Engineer: An arginine sits on a loop of our target, Damage-inducible protein DinB, at a site it shares with histidines and aromatic residues.

The target sequence is MFRSKNDFITQYRQEGETTLACIRELTDESLTQAITELDRTLGELTWHIVQSLGAFAERAGVSVEGANYSSSMPETKAEILEEAEKVVNNTLAAYEASLTDENLNDDVDFFGHNLAKGALLYSNITHLAHHRGQMTVLMRQADLKVPGIYGPSRDSE

The starting design, a 66-residue minibinder, is SDKAIKQIVDLIRYKPGLEDDGWFYLFQLRDMKKKTDSEEDKEELQEAIELLKERMRKNGNKYYDK

Modelled complex:
């Protein structure tokens, strides 16, 4: 649970930047990479992450322009990146403007559960990190460079 | 939009194993059903909801009740 606005903003900024770095390495061809034909593709997982950033922000009481539940998956990497940049930047700005240490204790509806806003925002980070881990495996299988996540990677320079 | 509804319904229909994120998709499907004016789309979304709930129940996931 986040009890400090500045702790959340610091981590969200880094997590957002790292996620955008991964998306920049995608190619149109890589979007169809999957473990099996019955599993979500790299494109579908990436879009799920992008949608979730907008969805978690809405649940935190912040509505921003960008991808959310109602948004369809774009056909190209370039469009996915554009939407990802929009939602990351817009949610970060909205969090900086509206969050306080005090309002992190406010109750919110987390997908049918009542919990503190600080706990919702923590779940946003852990959900992102989980799916980004799935992305990086598929990126390796697609022969893409994988940026450093929480430290240098064999491809980072 | 009509495209977004088709995408999520097809994803649920043809990709088993989404029940690990079932809480996210269930909320999404219900939100879309609430907002659409199309009776045909409401029926498709409801079928996807029931399919996802059954898969979640089968896997012991309790989020399908919400």
């Amino acid at each position: 649970m986040f009890r400090s606005k500045n702790d959340f903003i610091t981590q969200y900024r880094q997590e957002g930047e790292t996620t955008l770095a991964c998306i920049r390495e995608l190619t149109d061809e890589s979007l169809t990479q999957a473990i099996t034909e019955l599993d979500r593709t790299l494109g579908e997982l990436t879009w799920h992450i992008v949608q979730s950033l907008g969805a978690f922000a809405e649940r935190a009481g912040v509505s921003v322009e960008g991808a959310n539940y109602s948004s369809s998956m774009p056909e190209t990497k370039a469009e996915i990146l554009e939407e990802a940049e929009k939602v990351v930047n817009n949610t970060l700005a909205a969090y900086e403007a509206s969050l306080t240490d005090e309002n992190l204790n406010d109750d919110v509806d987390f997908f049918g559960h009542n919990l503190a806003k600080g706990a919702l925002l923590y779940s946003n980070i852990t959900h992102l990190a989980h799916h980004r881990g799935q992305m990086t495996v598929l990126m390796r299988q697609a022969d893409l460079k994988v940026p450093g996540i929480y430290g240098p990677s064999r491809d980072s320079e | 939009s009509d495209k977004a509804i088709k995408q999520i319904v097809d994803l649920i229909r043809y990709k088993p194993g989404l029940e690990d994120d079932g809480w996210f998709y269930l909320f999404q499907l219900r939100d879309m059903k609430k907002k659409t004016d199309s009776e045909e789309d409401k029926e498709e979304l409801q079928e996807a909801i029931e399919l996802l709930k059954e898969r979640m129940r089968k896997n012991g996931n309790k989020y399908y009740d919400k």

How do they meet?

Analyst: All structures and outcomes here are computed, with no binding measured. The binder's Asp21 and Tyr25 engage that arginine, Arg40. Its first helix lies along target loops, while its third presents aromatic rings to the site. Each trial alters the parent, meaning the best design so far.

Engineer: Does K66N make this binder stickier to the target?

Analyst: No, it is predicted to be about equally sticky. Neither lysine nor asparagine at the binder's tail holds a steady target contact here, and the parent stays.

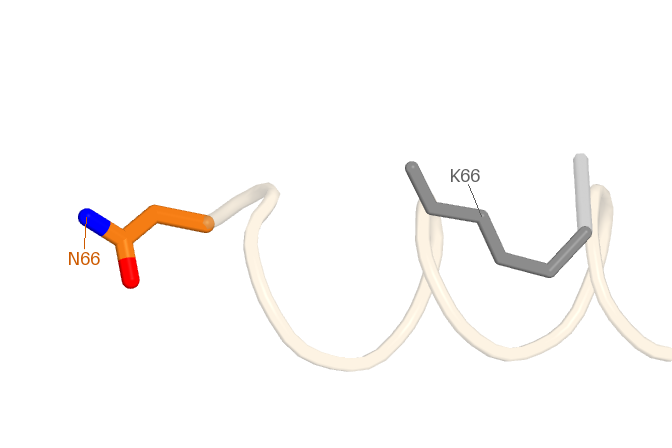
K66N, with the old binder laid onto the new pose and no target residue near enough to draw; close-ups show old side chains gray, new ones orange and target residues blue. Throughout, dashed lines are the polar contacts of just the one model drawn; the text counts only contacts that most of the models share.

Engineer: With L11V, is binding tightened or loosened?

Analyst: Loosened greatly, by the look of the prediction. Leu11, in the binder's first helix, rests against the target's Glu44, which the shorter valine hardly reaches. The binder's Lys15 also shifts from target Leu38 toward Arg40. Leucine's reach probably helps seat this region.

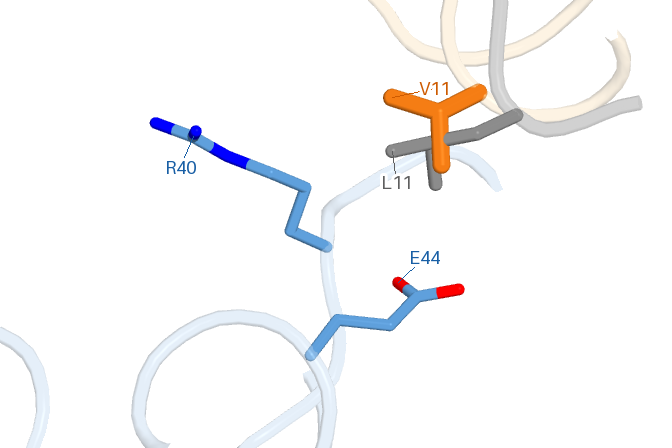
L11V beside target Arg40 and Glu44.

Engineer: What's the binding outcome of L11A, K15P and F24M together?

Analyst: A large predicted reduction, with no reliable placement on the target. In the parent, Leu11 touches target Glu44, Lys15 forms a salt bridge with it, and Phe24 lies against target His48, Gln51, Ser52, Ala55 and Tyr69. Alanine shortens the first, proline removes the charge and methionine removes the ring, but their effects can't be separated.

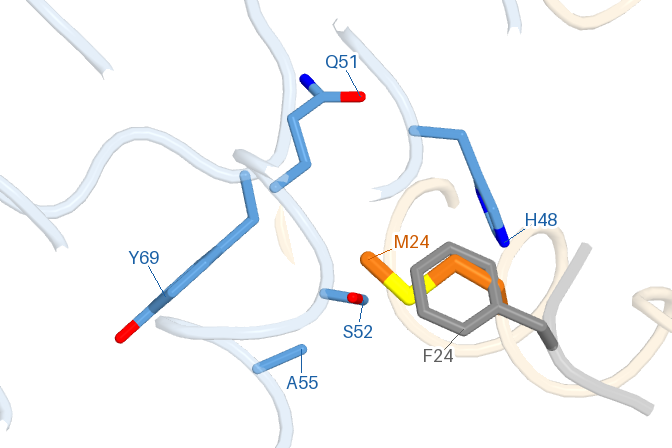
F24M among target His48, Gln51, Ser52, Ala55 and Tyr69.

Engineer: Does F24Q reduce the binder's affinity?

Analyst: No, predicted affinity seems steady. Glutamine gives up the ring's contacts, instead touching target Phe111 and hydrogen-bonding to His127. Next door, the binder's Trp23 loses target Phe56 and His127. The new contacts may offset those losses, and the parent keeps Phe24.

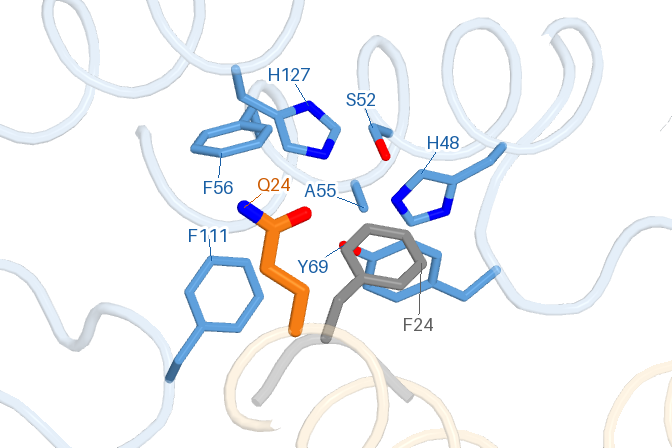
F24Q with target His48, Tyr69, Phe111 and His127.

Engineer: Do L11M, P16M and Y25W make the binder stickier?

Analyst: No, far less sticky in the model, which finds no dependable pose. The parent's Leu11 meets target Glu44, Pro16 meets target Leu38, and Tyr25 hydrogen-bonds to target Arg40. Losing proline's rigidity or tyrosine's hydroxyl could matter, as could the more flexible chain at position 11.

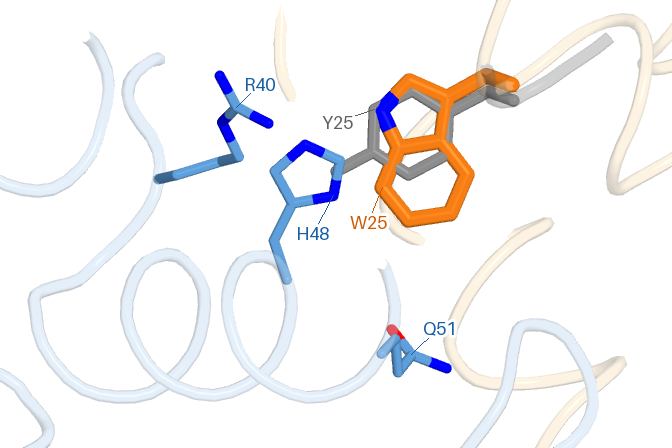
Y25W near target Arg40, His48 and Gln51.

Engineer: With A4L, is binding tightened or loosened?

Analyst: Loosened, going by the prediction. Ala4, in the binder's first helix, sits against target Ser72. Leucine touches Ser70 instead, and the salt bridge from binder Lys3 to target Glu75 disappears. A larger side chain may keep the helix from settling against this loop.

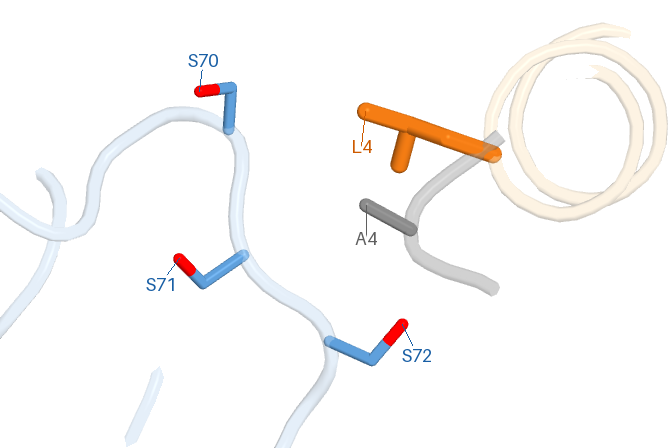
A4L beside target Ser70, Ser71 and Ser72.

Engineer: What's the binding outcome of L18A, Q28P and K66R?

Analyst: A predicted reduction. Ala18 still touches target Arg40, and position 66 remains free. Pro28 touches target Tyr69 but loses glutamine's hydrogen bond to its backbone. The binder gains contacts from Gly17 to target Leu38 and Leu11 to Arg40, while Lys3 and Lys15 release target Glu75 and Asp39. Proline within the third helix is a plausible culprit, though it isn't isolated.

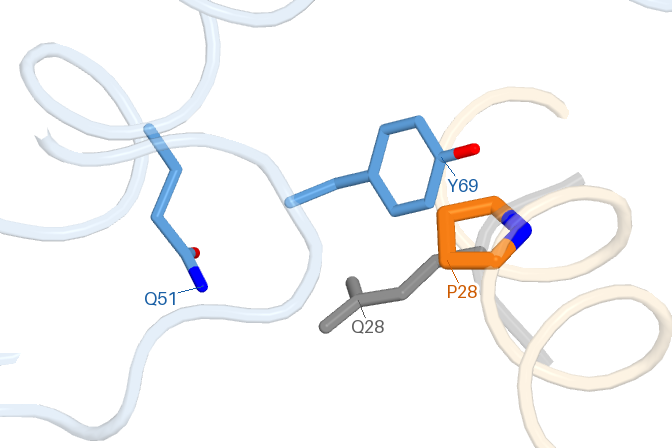
Q28P near target Gln51 and Tyr69.

Engineer: Does D21Y reduce affinity?

Analyst: Yes, predicted affinity falls sharply, and the binder's placement becomes uncertain. Its loop residue Asp21 forms a salt bridge with target Arg40, touches His48 and hydrogen-bonds to His131. A small carboxylate suits those partners, whereas tyrosine lacks the charge and probably crowds them.

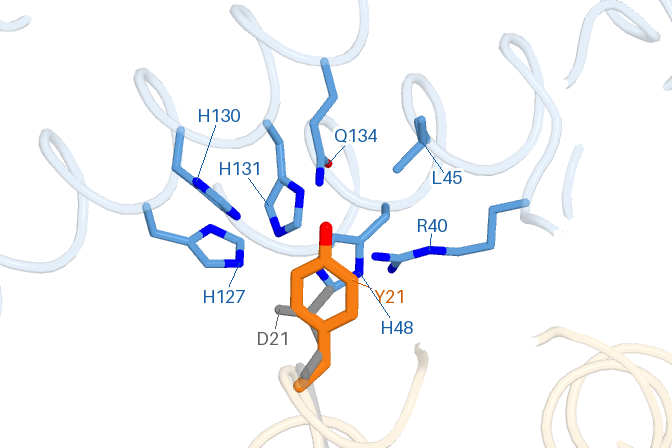
D21Y laid onto the earlier design's pose, among target Arg40, His48, His127 and His131.

Engineer: Do L18A, K62P and K66N make the binder stickier?

Analyst: Yes, stickier as predicted, and this becomes the parent. Ala18, in the second helix, keeps its contact with target Arg40, while positions 62 and 66 have no steady partner before or after. The binder's Gly17 gains a backbone hydrogen bond with target Leu38, Asp21 packs against Arg40, and Lys15 stops packing against target Asp39.

Engineer: Can one substitution take the credit?

Analyst: No. The Gly17 bond appears in both trials containing L18A, so alanine may let the backbones approach, but the earlier combination fares worse. K66N alone changes little, and K62P is untested by itself.

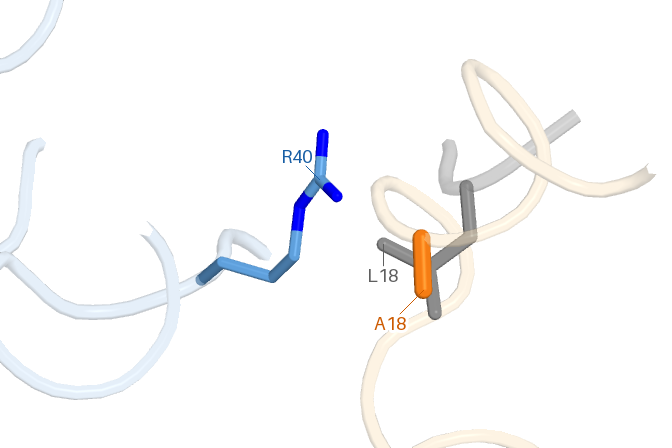
L18A beside target Arg40.

Engineer: With A4S, K15L and Y25F, is binding tightened or loosened?

Analyst: Greatly loosened in the prediction, with no trustworthy pose. Leucine cannot make Lys15's salt bridge to target Glu44, and phenylalanine lacks the hydroxyl that Tyr25 offers target Arg40. Serine adds polarity where Ala4 meets target Ser71 and Ser72. Any of these could contribute.

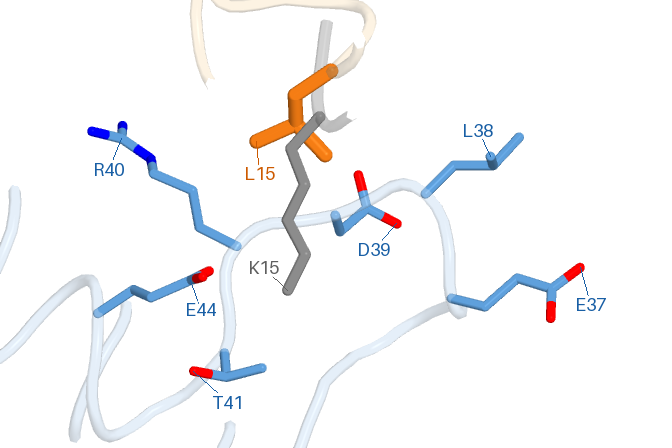
K15L near target Leu38, Asp39, Arg40 and Glu44.

Engineer: What's the binding outcome of K3R?

Analyst: No meaningful predicted shift, so Lys3 stays. Both side chains touch target Ser72 and form a salt bridge with Glu75. Arginine adds hydrogen bonds to Ser72 and the target's Met73 backbone without evident benefit, suggesting either positive residue serves.

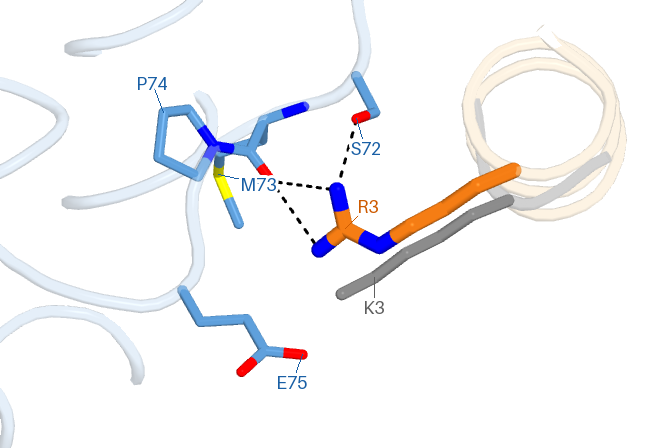
K3R beside target Ser72, Met73 and Glu75.

Engineer: Do A4S, P16L and K35T reduce affinity?

Analyst: Yes, computed affinity drops steeply, and no clear pose emerges. The parent's Ala4 and Pro16 rest on target loops, at Ser71 and Ser72 and at Leu38 respectively, while Lys35 only grazes target Ser70. Changes to the two closer contacts seem likelier causes, but neither is isolated.

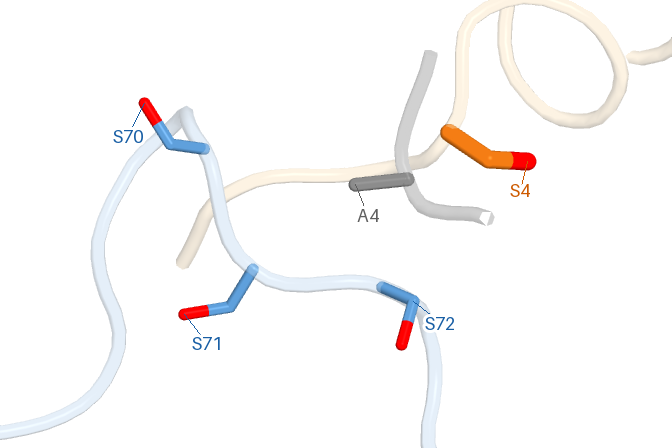
A4S laid onto the earlier design's pose, by target Ser70, Ser71 and Ser72.

Engineer: Does F24Y make the binder stickier?

Analyst: No, it is predicted to be far less sticky, with its position unresolved. Phe24 fits among target His48, Gln51, Ser52, Ala55 and Tyr69. Since glutamine is tolerated in the earlier parent, polarity alone is an unlikely explanation. A hydroxyl on a rigid ring may lack room, whereas glutamine can turn elsewhere.

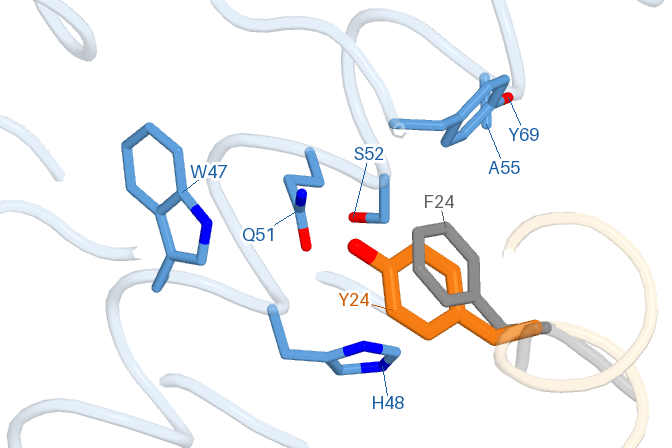
F24Y laid onto the earlier design's pose, among target His48, Gln51, Ser52, Ala55 and Tyr69.

Engineer: With Q7G, Y25W and Q28L, is binding tightened or loosened?

Analyst: Loosened severely, by the look of the model, which cannot place the binder with confidence. The parent's Gln7 and Gln28 hydrogen-bond to the target backbone at Met73 and Tyr69, and Tyr25 bonds to target Arg40. All those polar groups are replaced together, and glycine may also destabilize the first helix.

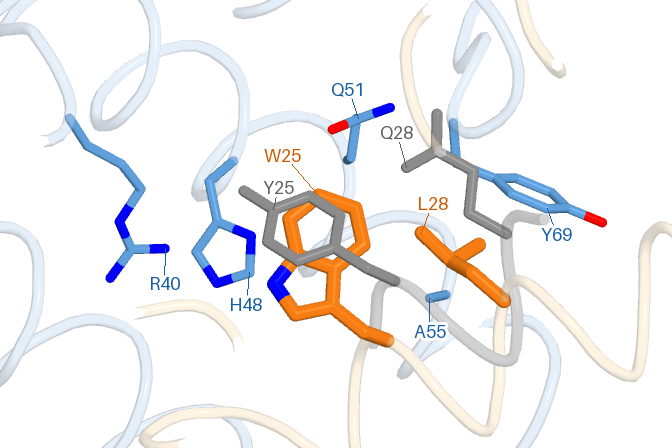
Y25W and Q28L with target Arg40, His48, Gln51 and Tyr69.

Engineer: What's the binding outcome of D31F?

Analyst: A predicted improvement, making this the parent. Position 31, in the binder's third helix, touches target Tyr69 before and after. Phenylalanine probably suits that ring better than a charged carboxylate does, even though binder Phe24 loses contact with target Ser52.

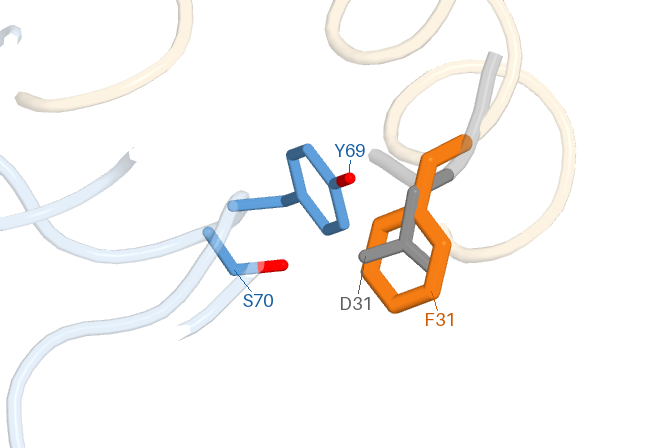
D31F beside target Tyr69 and Ser70.

Engineer: Do S1L, K3R and E19I reduce affinity?

Analyst: Yes, predicted affinity decreases sharply. Arg3 keeps lysine's contacts with target Ser72 and Glu75, and positions 1 and 19 have no steady partner either way. The binder's Lys15 and Ala18 stop packing against target Glu44 and Arg40. K3R alone is neutral in the previous parent, which casts suspicion on the other two, but the contacts don't explain so large a drop.

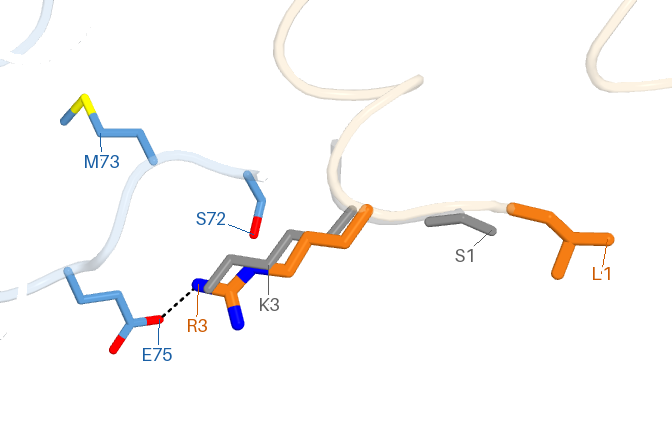
K3R and S1L with target Ser72, Met73 and Glu75.

Engineer: Does W23F make the binder stickier?

Analyst: No, less sticky in the prediction. Trp23 spans target Phe56, Phe110, Phe111 and His127, whereas phenylalanine reaches only Phe111. Binder Phe24 picks up target Ser52 and Phe111, but Asn66 loses a hydrogen bond it makes in this parent to the Phe111 backbone. Tryptophan's broader surface probably fills this aromatic patch better.

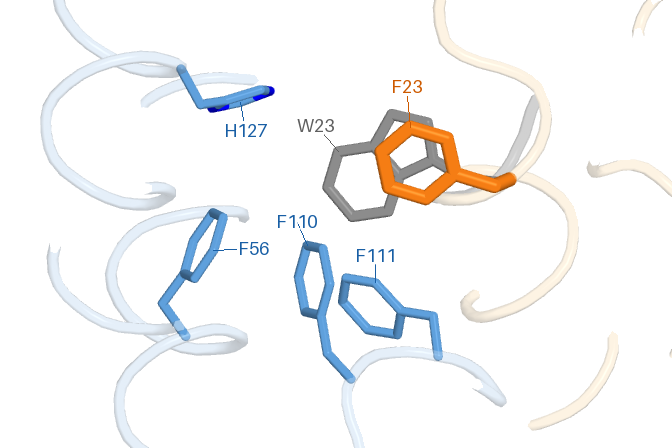
W23F among target Phe56, Phe110, Phe111 and His127.

Engineer: Which design comes out best overall?

Analyst: The one carrying L18A, D31F, K62P and K66N. It is predicted to bind better than the start, with a confidently modelled interface.

Its sequence is SDKAIKQIVDLIRYKPGAEDDGWFYLFQLRFMKKKTDSEEDKEELQEAIELLKERMRKNGNPYYDN

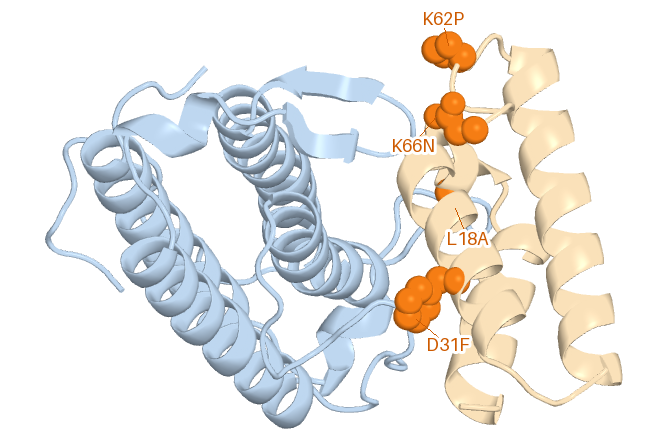
The final complex, with the target pale blue, the binder pale orange and side chains that differ from the start as orange spheres.

Engineer: What does this target want from a binder?

Analyst: The predictions favor a small acidic residue at binder position 21, facing the target's arginine and histidines. They favor tryptophan at 23 for the aromatic patch and phenylalanine at 31 against target Tyr69. Position 24 accepts phenylalanine or, in the starting design, glutamine. Along the first helix, they favor a positive charge at 3, compact alanine at 4 and leucine's reach at 11.

The best design also keeps Gln7, Lys15, Pro16, Tyr25 and Gln28 against the target's loops and Glu44. Those are altered only in combinations, so their individual importance is less certain, as is the benefit of Ala18, Pro62 or Asn66. The clearest things to avoid, by these predictions, are tyrosine at 21 or 24, valine at 11, leucine's bulk at 4 and a smaller ring at 23.